User: The target is thioredoxin from Bacillota, a small redox protein.

Target sequence: MSELIQEIIGEEEFNNALSGDMPVVVDFWATWCGPCRMQAPILEEFAKEAQGKAKVVKVDVDENEAIAAKYNIMSIPTLMVFKNGESAEKSVGLTSAAKLSEMVLKHV

Starting antibody Fv: VH: EVKLVESGGGLVQPGGSLRLSCATSGFDFEEFSMAWVRQPPGKALEWLAFIWAGDDPETTDYSASVKGRFTISRDNSQSILYLQMNTLRAEDSATYYCARIVAGIDGRMYWGQGTLVTVSA VL: QVLMTQTPLSLPVSLGDQASISCRSSQSLLSSNRNDNIEWYLQKPGQSPKLLIYKASNRASGVPDRFSGSGSGTDFTLKISRVEAEDLGVYYCFQRTQFPFTFGGGTKLEIK

In silico complex, binder last:
């Protein structure tokens, strides 16, 4: 299950993950964040359903301070959808499966 | 600029209730986690309650000292943070601060000026 | 919950002295990337606390370089290389590793 979702370590890996034609869902999270744990199973189900249509990655804000700062991540969890390397959607707080699908379908 | 203004403090009897408000401006309120911190006169700061950012209203955490008696809530449309305090005790007497929390990036916690709550018979 | 123990509780100094304040946590504050989620705040009389140091050793914007933070894991230190009158007040360490977040008991820096 976690093999469908890439854990990002560093800016080079992050930028590589954003490349390509598919939309990329980025989950900004941290280990101490209760709602982030509630977000995880929603994200895992989405990743299964969206194989070949969207890519899903996770960014631990404590391990990736530069990335979190670049996108002004002020609270967690935060989901962002990237298309063609650019930020296209943002949802702050626990995001429902329905809202996640809606955000991503705009960019498929 | 960023402003946090607490209100609703005052004198209240033991067993009573009080609702504190924190009016905020200068930032996108719904995108930030918020907290209440108190300081009894002459004593240390005490973390009380935390509410996560976003539109989902139920994600909250409390210190053991107030769990079950205090409720943190937010109104994202008005940019106001609340603390409902029930079953007040003398040891709840303190200055109560509203704080904006930046989670997981740096330690920028923006504080209001505080509102004084005095619980006495 | 994580207990934060500060020493000393009171630190009398003369202006120009070096001051050193210790904070010990009951659990490791280390995150996976060598950043400790500990902050130091100064509260001057009648004022709200002001951030000095975050992630153990980083100075917040506008904080003079006479303030420095150090330490890792469970043991942390705030140093002031040359105490000035504006530095007087109560210093708090604060952890953001797990809920509930917790403050240390405070260290009052005062003139002897």
């Amino acid at each position: 299950m976690s093999e469908l979702i890439q854990e990002i370590i560093g800016e080079e890996e992050f930028n590589n993950a954003l490349s390509g034609d598919m939309p990329v869902v980025v989950d900004f999270w941290a280990t101490w964040c209760g709602p982030c744990r509630m977000q995880a199973p929603i994200l895992e189900e989405f990743a299964k359903e969206a194989q070949g249509k969207a890519k899903v990655v996770k960014v631990d804000v404590d391990e990736n301070e530069a990335i979190a700062a670049k996108y002004n991540i002020m609270s967690i969890p935060t989901l962002m959808v990237f298309k063609n390397g650019e930020s296209a959607e943002k949802s702050v707080g626990l995001t429902s499966a329905a809202k996640l699908s809606e955000m991503v379908l705009k960019h498929v | 600029e960023v402003k946090l203004v607490e209100s609703g403090g005052g004198l209240v009897q033991p067993g009573g209730s009080l609702r504190l408000s924190c009016a905020t401006s200068g930032f996108d309120f719904e995108e930030f986690s918020m907290a209440w911190v108190r300081q009894p006169p002459g004593k240390a700061l005490e973390w009380l309650a935390f509410i996560w950012a976003g539109d989902d209203p139920e994600t909250t955490d409390y210190s053991a000292s107030v769990k079950g008696r205090f409720t943190i809530s937010r109104d994202n449309s008005q940019s106001i943070l609340y603390l409902q305090m029930n079953t007040l005790r003398a040891e709840d007497s303190a200055t109560y601060y509203c704080a904006r929390i930046v989670a997981g990036i740096d330690g920028r916690m923006y504080w209001g000026q505080g509102t004084l709550v005095t619980v006495s018979a | 919950q994580v207990l934060m123990t500060q020493t000393p509780l009171s630190l009398p100094v003369s202006l120009g002295d070096q001051a050193s304040i210790s904070c010990r946590s009951s659990q490791s504050l280390l995150s996976s990337n060598r950043n400790d989620n500990i902050e130091w705040y100064l509260q001057k009389p009648g004022q709200s606390p002001k951030l000095l140091i975050y992630k153990a050793s980083n100075r917040a914007s506008g904080v003079p370089d006479r303030f420095s933070g150090s330490g890792s894991g469970t043991d942390f230190t705030l140093k002031i290389s040359r105490v000035e009158a504006e530095d007087l007040g109560v210093y708090y360490c604060f952890q953001r590793t797990q809920f509930p977040f917790t403050f240390g008991g405070g260290t009052k820096l005062e003139i002897k």

Where is the site?

Advisor: It spans target W32 to P35, M74 to I76, an acidic patch at D62, E63 and E65, and the stretch from K90 to K99. Numbering is sequential along each chain, and antibody residues are marked VH or VL. All structures and binding effects here are computed rather than measured.

User: VH W52 rests against target W32, C33, P35 and I76, while VL N37 grazes target D62. Does VH W52M with VL N37K leave binding unchanged?

Advisor: No, predicted binding falls sharply, so the start remains the baseline. The complex cannot be modelled reliably. Losing the aromatic ring may matter, but either edit could be responsible.

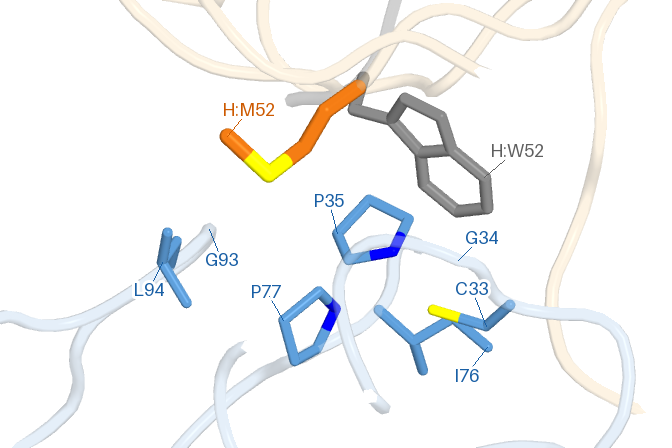
VH W52M near target C33, P35 and I76, with the old side chain gray, the new one orange and target residues blue. Only one of the repeated predictions is pictured each time, with dashes for its possible hydrogen bonds; the text counts only contacts that most of the models share.

User: VL S32 hydrogen-bonds to target E63, and VL N35 brushes target D62. What affinity change is expected from VL S32R with N35Q?

Advisor: None to speak of, so neither is kept. The arginine forms a salt bridge with target E7 and contacts I9 and E63, while the glutamine stays peripheral. An exposed charge pair may barely repay the cost of displacing water.

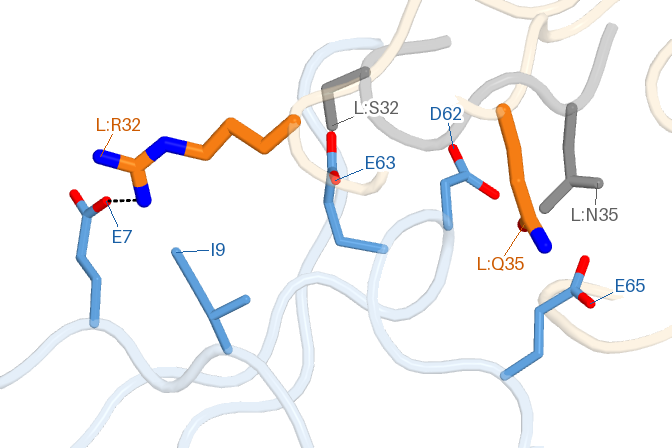
VL S32R and N35Q with target E7, I9, D62, E63 and E65.

User: VH I105 skims target E65, A68, I73 and M74, and VL T97 skims target W32. With VH I105G and VL T97S, is binding predicted to drop?

Advisor: No, it's predicted to stay level, and the baseline stands. The glycine grazes target E65 and the serine target W32, suggesting that neither old side chain contributes much here.

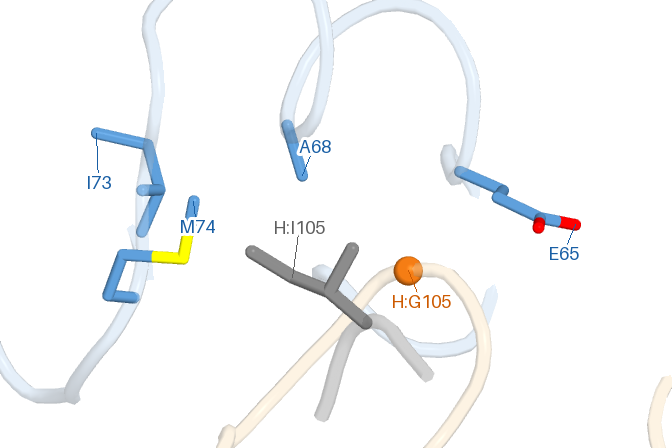
VH I105G with target E65, A68, I73 and M74.

User: Return to VH W52, against target W32, C33, P35 and I76, and VL S32, bonded to target E63. Is VH W52Y with VL S32K worse than the baseline?

Advisor: No, it's predicted to be better and becomes the baseline. The tyrosine keeps those contacts except target I76, and VH F50 now meets target W32. The lysine pairs with target E7 and bonds to E63 through its own backbone. Either aromatic fit or charge pairing could explain the gain.

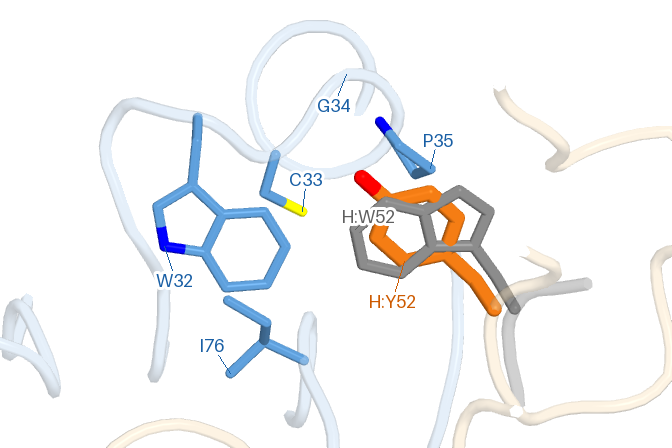
VH W52Y with target W32, C33, P35 and I76.

User: VH Y52 now covers target W32, C33 and P35, and VL S31 hydrogen-bonds to target E63. What's the likely effect of VH Y52W with VL S31T?

Advisor: Likely a loss in binding, so both are dropped. Tryptophan regains target I76, but VH F50 loses target W32, and the threonine hardly reaches target E63. The smaller tyrosine may leave room for its aromatic neighbor, though its effect isn't isolated.

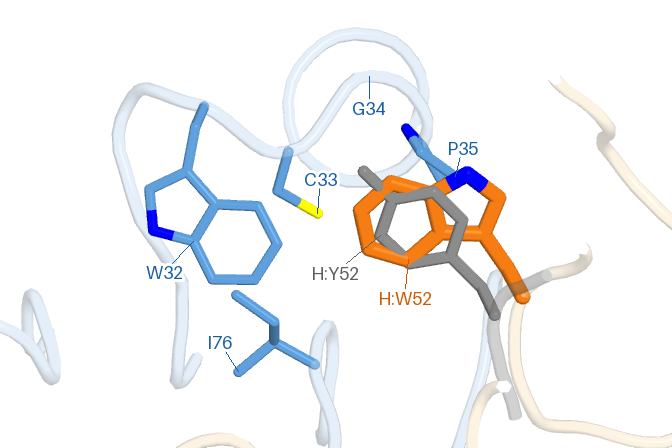
VH Y52W with target W32, C33, P35 and I76.

User: In this baseline, VL N37 hydrogen-bonds to target D62. Up, down or flat: how does VL N37L affect binding?

Advisor: Up, by prediction, and the edit is kept. Leucine lies against target D62, VH A103 gains target V61, and VH I105 and VL Y54 gain target E65. Closer packing nearby seems to outweigh the hydrogen bonds lost.

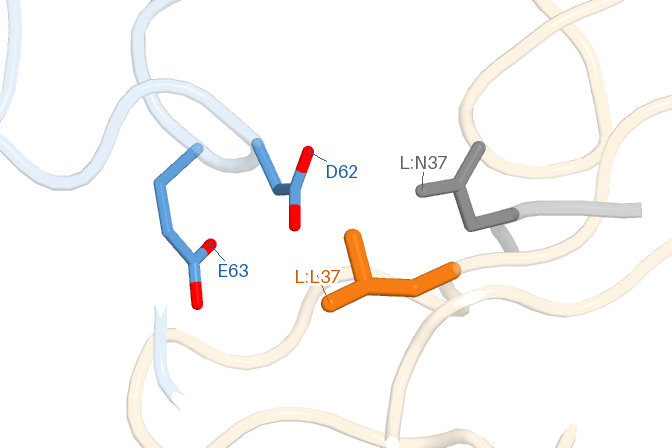
VL N37L with target D62 and E63.

User: VH V102 sits against target M74, and VH I105 against target E65. Does VH V102A with I105G leave binding unchanged?

Advisor: No, predicted binding goes down, and the baseline holds. Both smaller residues only brush their partners, and VH D55 loses a salt bridge to target K99. Trimming both side chains probably sacrifices too much packing.

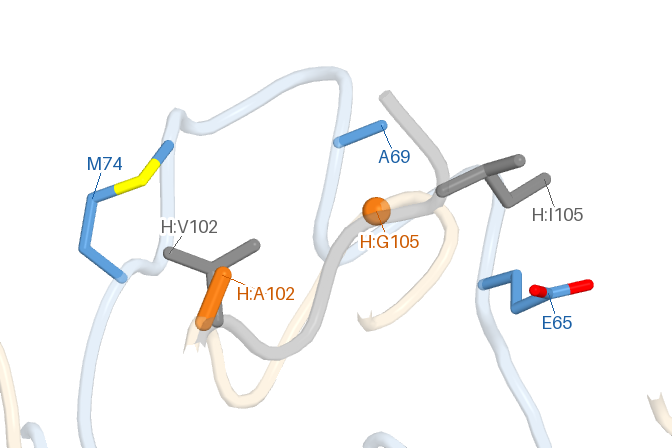
VH V102A and I105G with target E65, A69 and M74.

User: VH D56 has no lasting contact with the target. What affinity change is expected from VH D56E?

Advisor: None to speak of, so it isn't kept. Glutamate finds no steady partner either, so extra length alone appears insufficient.

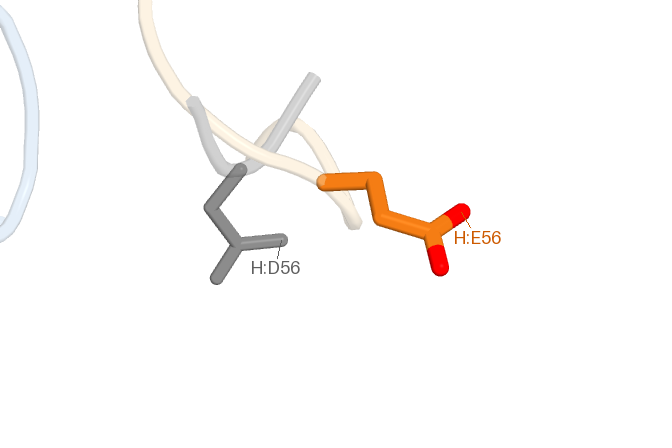
VH D56E, with no target residue near enough to draw.

User: VH D56 and P57 both lack steady target contacts, while VL S31 bonds to target E63. Assume VH D56E, VH P57F and VL S31T together. Is binding predicted to drop?

Advisor: No, it's predicted to rise, and all three carry forward. The glutamate hydrogen-bonds to target S96 and lies against K99, the phenylalanine meets target L94, and the threonine both bonds to and presses against target E63. Replacing proline may let the loop settle differently while adding a hydrophobic contact, but that edit isn't tested alone.

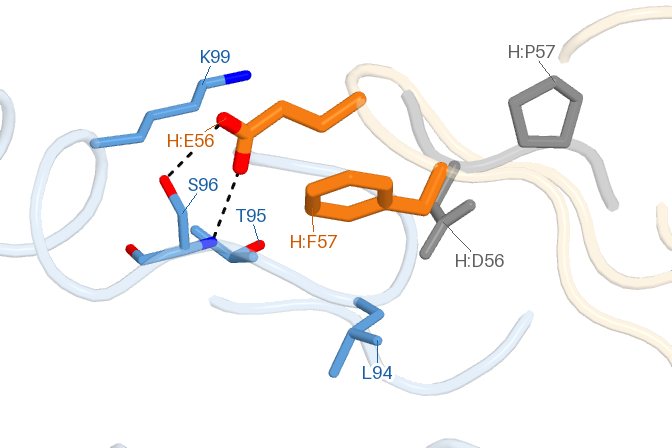
VH D56E and P57F with target L94, T95, S96 and K99, the old binder overlaid on the new pose.

User: VH G104 grazes target V61 and A68, and VH I105 contacts target E65. Is VH G104I with I105G worse than the baseline?

Advisor: No, it's modelled as better and becomes the baseline. The new isoleucine lies along target E65, A68 and A69, while the glycine's backbone bonds to target E65. The bulk probably fits this helix better one position earlier.

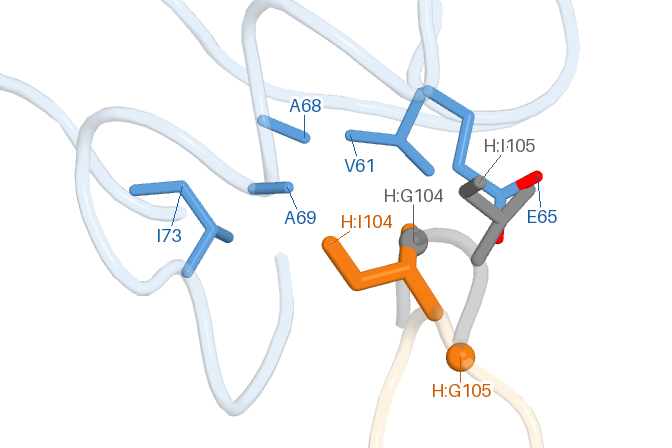
VH G104I and I105G with target V61, E65, A68 and A69.

User: VH D55 bonds to the backbone of target V92 and pairs with K99. VH V102 now only skims target M74, and VH R108 pairs with target E65. What's the likely effect of VH D55N, V102L and R108Y?

Advisor: Likely no real change, so the baseline stays. The asparagine keeps a backbone bond to target V92, but both salt bridges vanish and the tyrosine finds no partner. Leucine's firmer contact with target M74 may compensate.

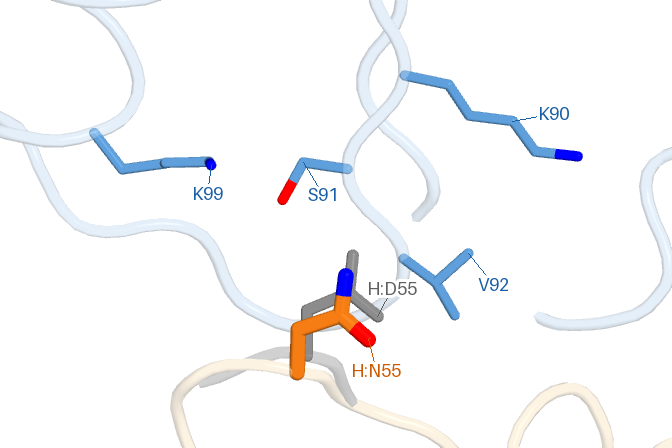
VH D55N with target K90, S91, V92 and K99.

User: VH T59 rests on target P35, and VL R96 brushes target W32. Up, down or flat for VH T59F with VL R96T?

Advisor: Flat, in the prediction, and neither is kept. The phenylalanine covers target G34, P35 and M38, while the threonine grazes target W32 and D62. VL T31 loses its bond to target E63, possibly offsetting the added packing.

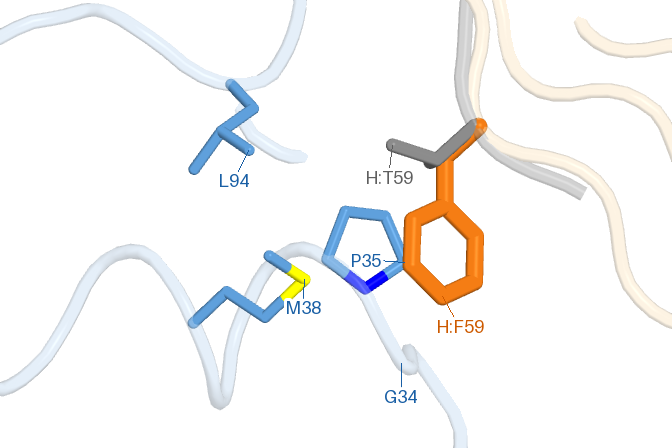
VH T59F with target G34, P35 and M38.

User: VH G54 lightly touches target V92 and G93, and VL L37 lies against target D62. Does VH G54K with VL L37V leave binding unchanged?

Advisor: No, predicted binding drops steeply, and both are discarded. The lysine contacts target V92, but VH D55 loses its hold there, and the valine falls short of target D62. Crowding in one place and a gap in the other could both contribute.

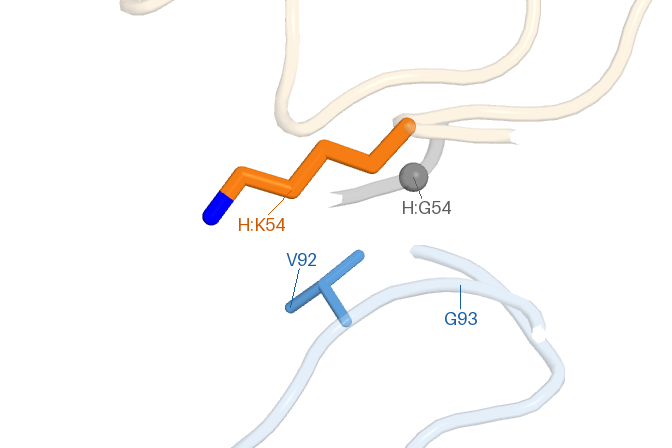
VH G54K with target V92 and G93.

User: VH D55 holds target V92 and K99, VH F57 meets target L94, and VH I104 covers target E65, A68 and A69. What affinity change is expected from VH D55N, F57S and I104R?

Advisor: A large decrease, so the baseline stays. The asparagine scarcely reaches its partners, the serine loses target L94, and the arginine trades target E65 for I73 and M74. VH D55N is tolerated in an earlier combination, so losing the two hydrophobic side chains is the likelier cause.

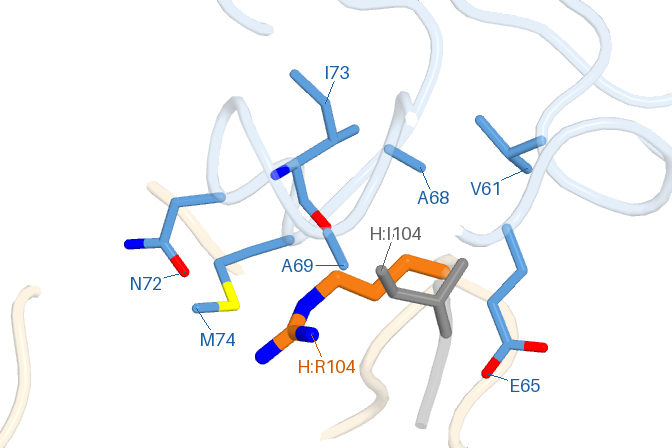
VH I104R with target E65, A68, A69, I73 and M74.

User: Which design is best overall?

Advisor: The current baseline, predicted to bind far better than the start. It carries VH W52Y, D56E, P57F, G104I and I105G, plus VL S31T, S32K and N37L.

Final sequence: VH: EVKLVESGGGLVQPGGSLRLSCATSGFDFEEFSMAWVRQPPGKALEWLAFIYAGDEFETTDYSASVKGRFTISRDNSQSILYLQMNTLRAEDSATYYCARIVAIGDGRMYWGQGTLVTVSA VL: QVLMTQTPLSLPVSLGDQASISCRSSQSLLTKNRNDLIEWYLQKPGQSPKLLIYKASNRASGVPDRFSGSGSGTDFTLKISRVEAEDLGVYYCFQRTQFPFTFGGGTKLEIK

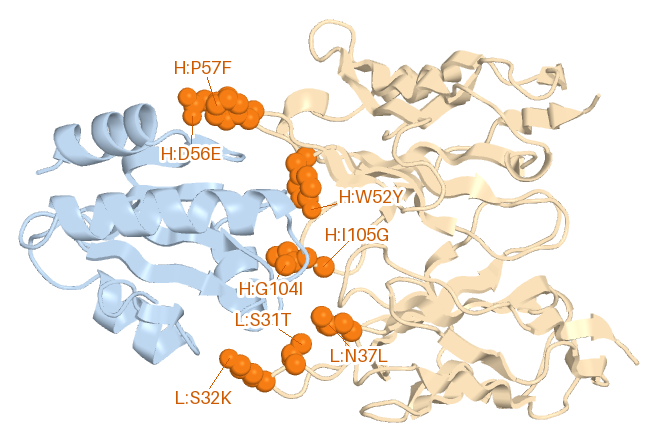
The whole final complex, with the target pale blue, the binder pale orange and side chains that differ from the start as orange spheres.

User: What does this target want from a binder?

Advisor: The predictions favor aromatics around target W32, supplied by VH F50, VH Y52 and VL F101. They also favor hydrophobic side chains at VH 57 against target L94, VH 104 against target A68 and A69, and VL 37 against target D62, where leucine gives the only gain traced to a single edit.

Polar contacts complete the modelled interface. VH D55 and E56 engage target V92, S96 and K99, VL T31, K32 and N33 surround target E63, and positively charged VH R108 and VL K55 pair with target E65.

The combined edits suggest avoiding methionine at VH 52, bulk at VH 54, lysine or valine at VL 37, polar replacements at VH 57 and 104, and trimming VH 102 and 105 together.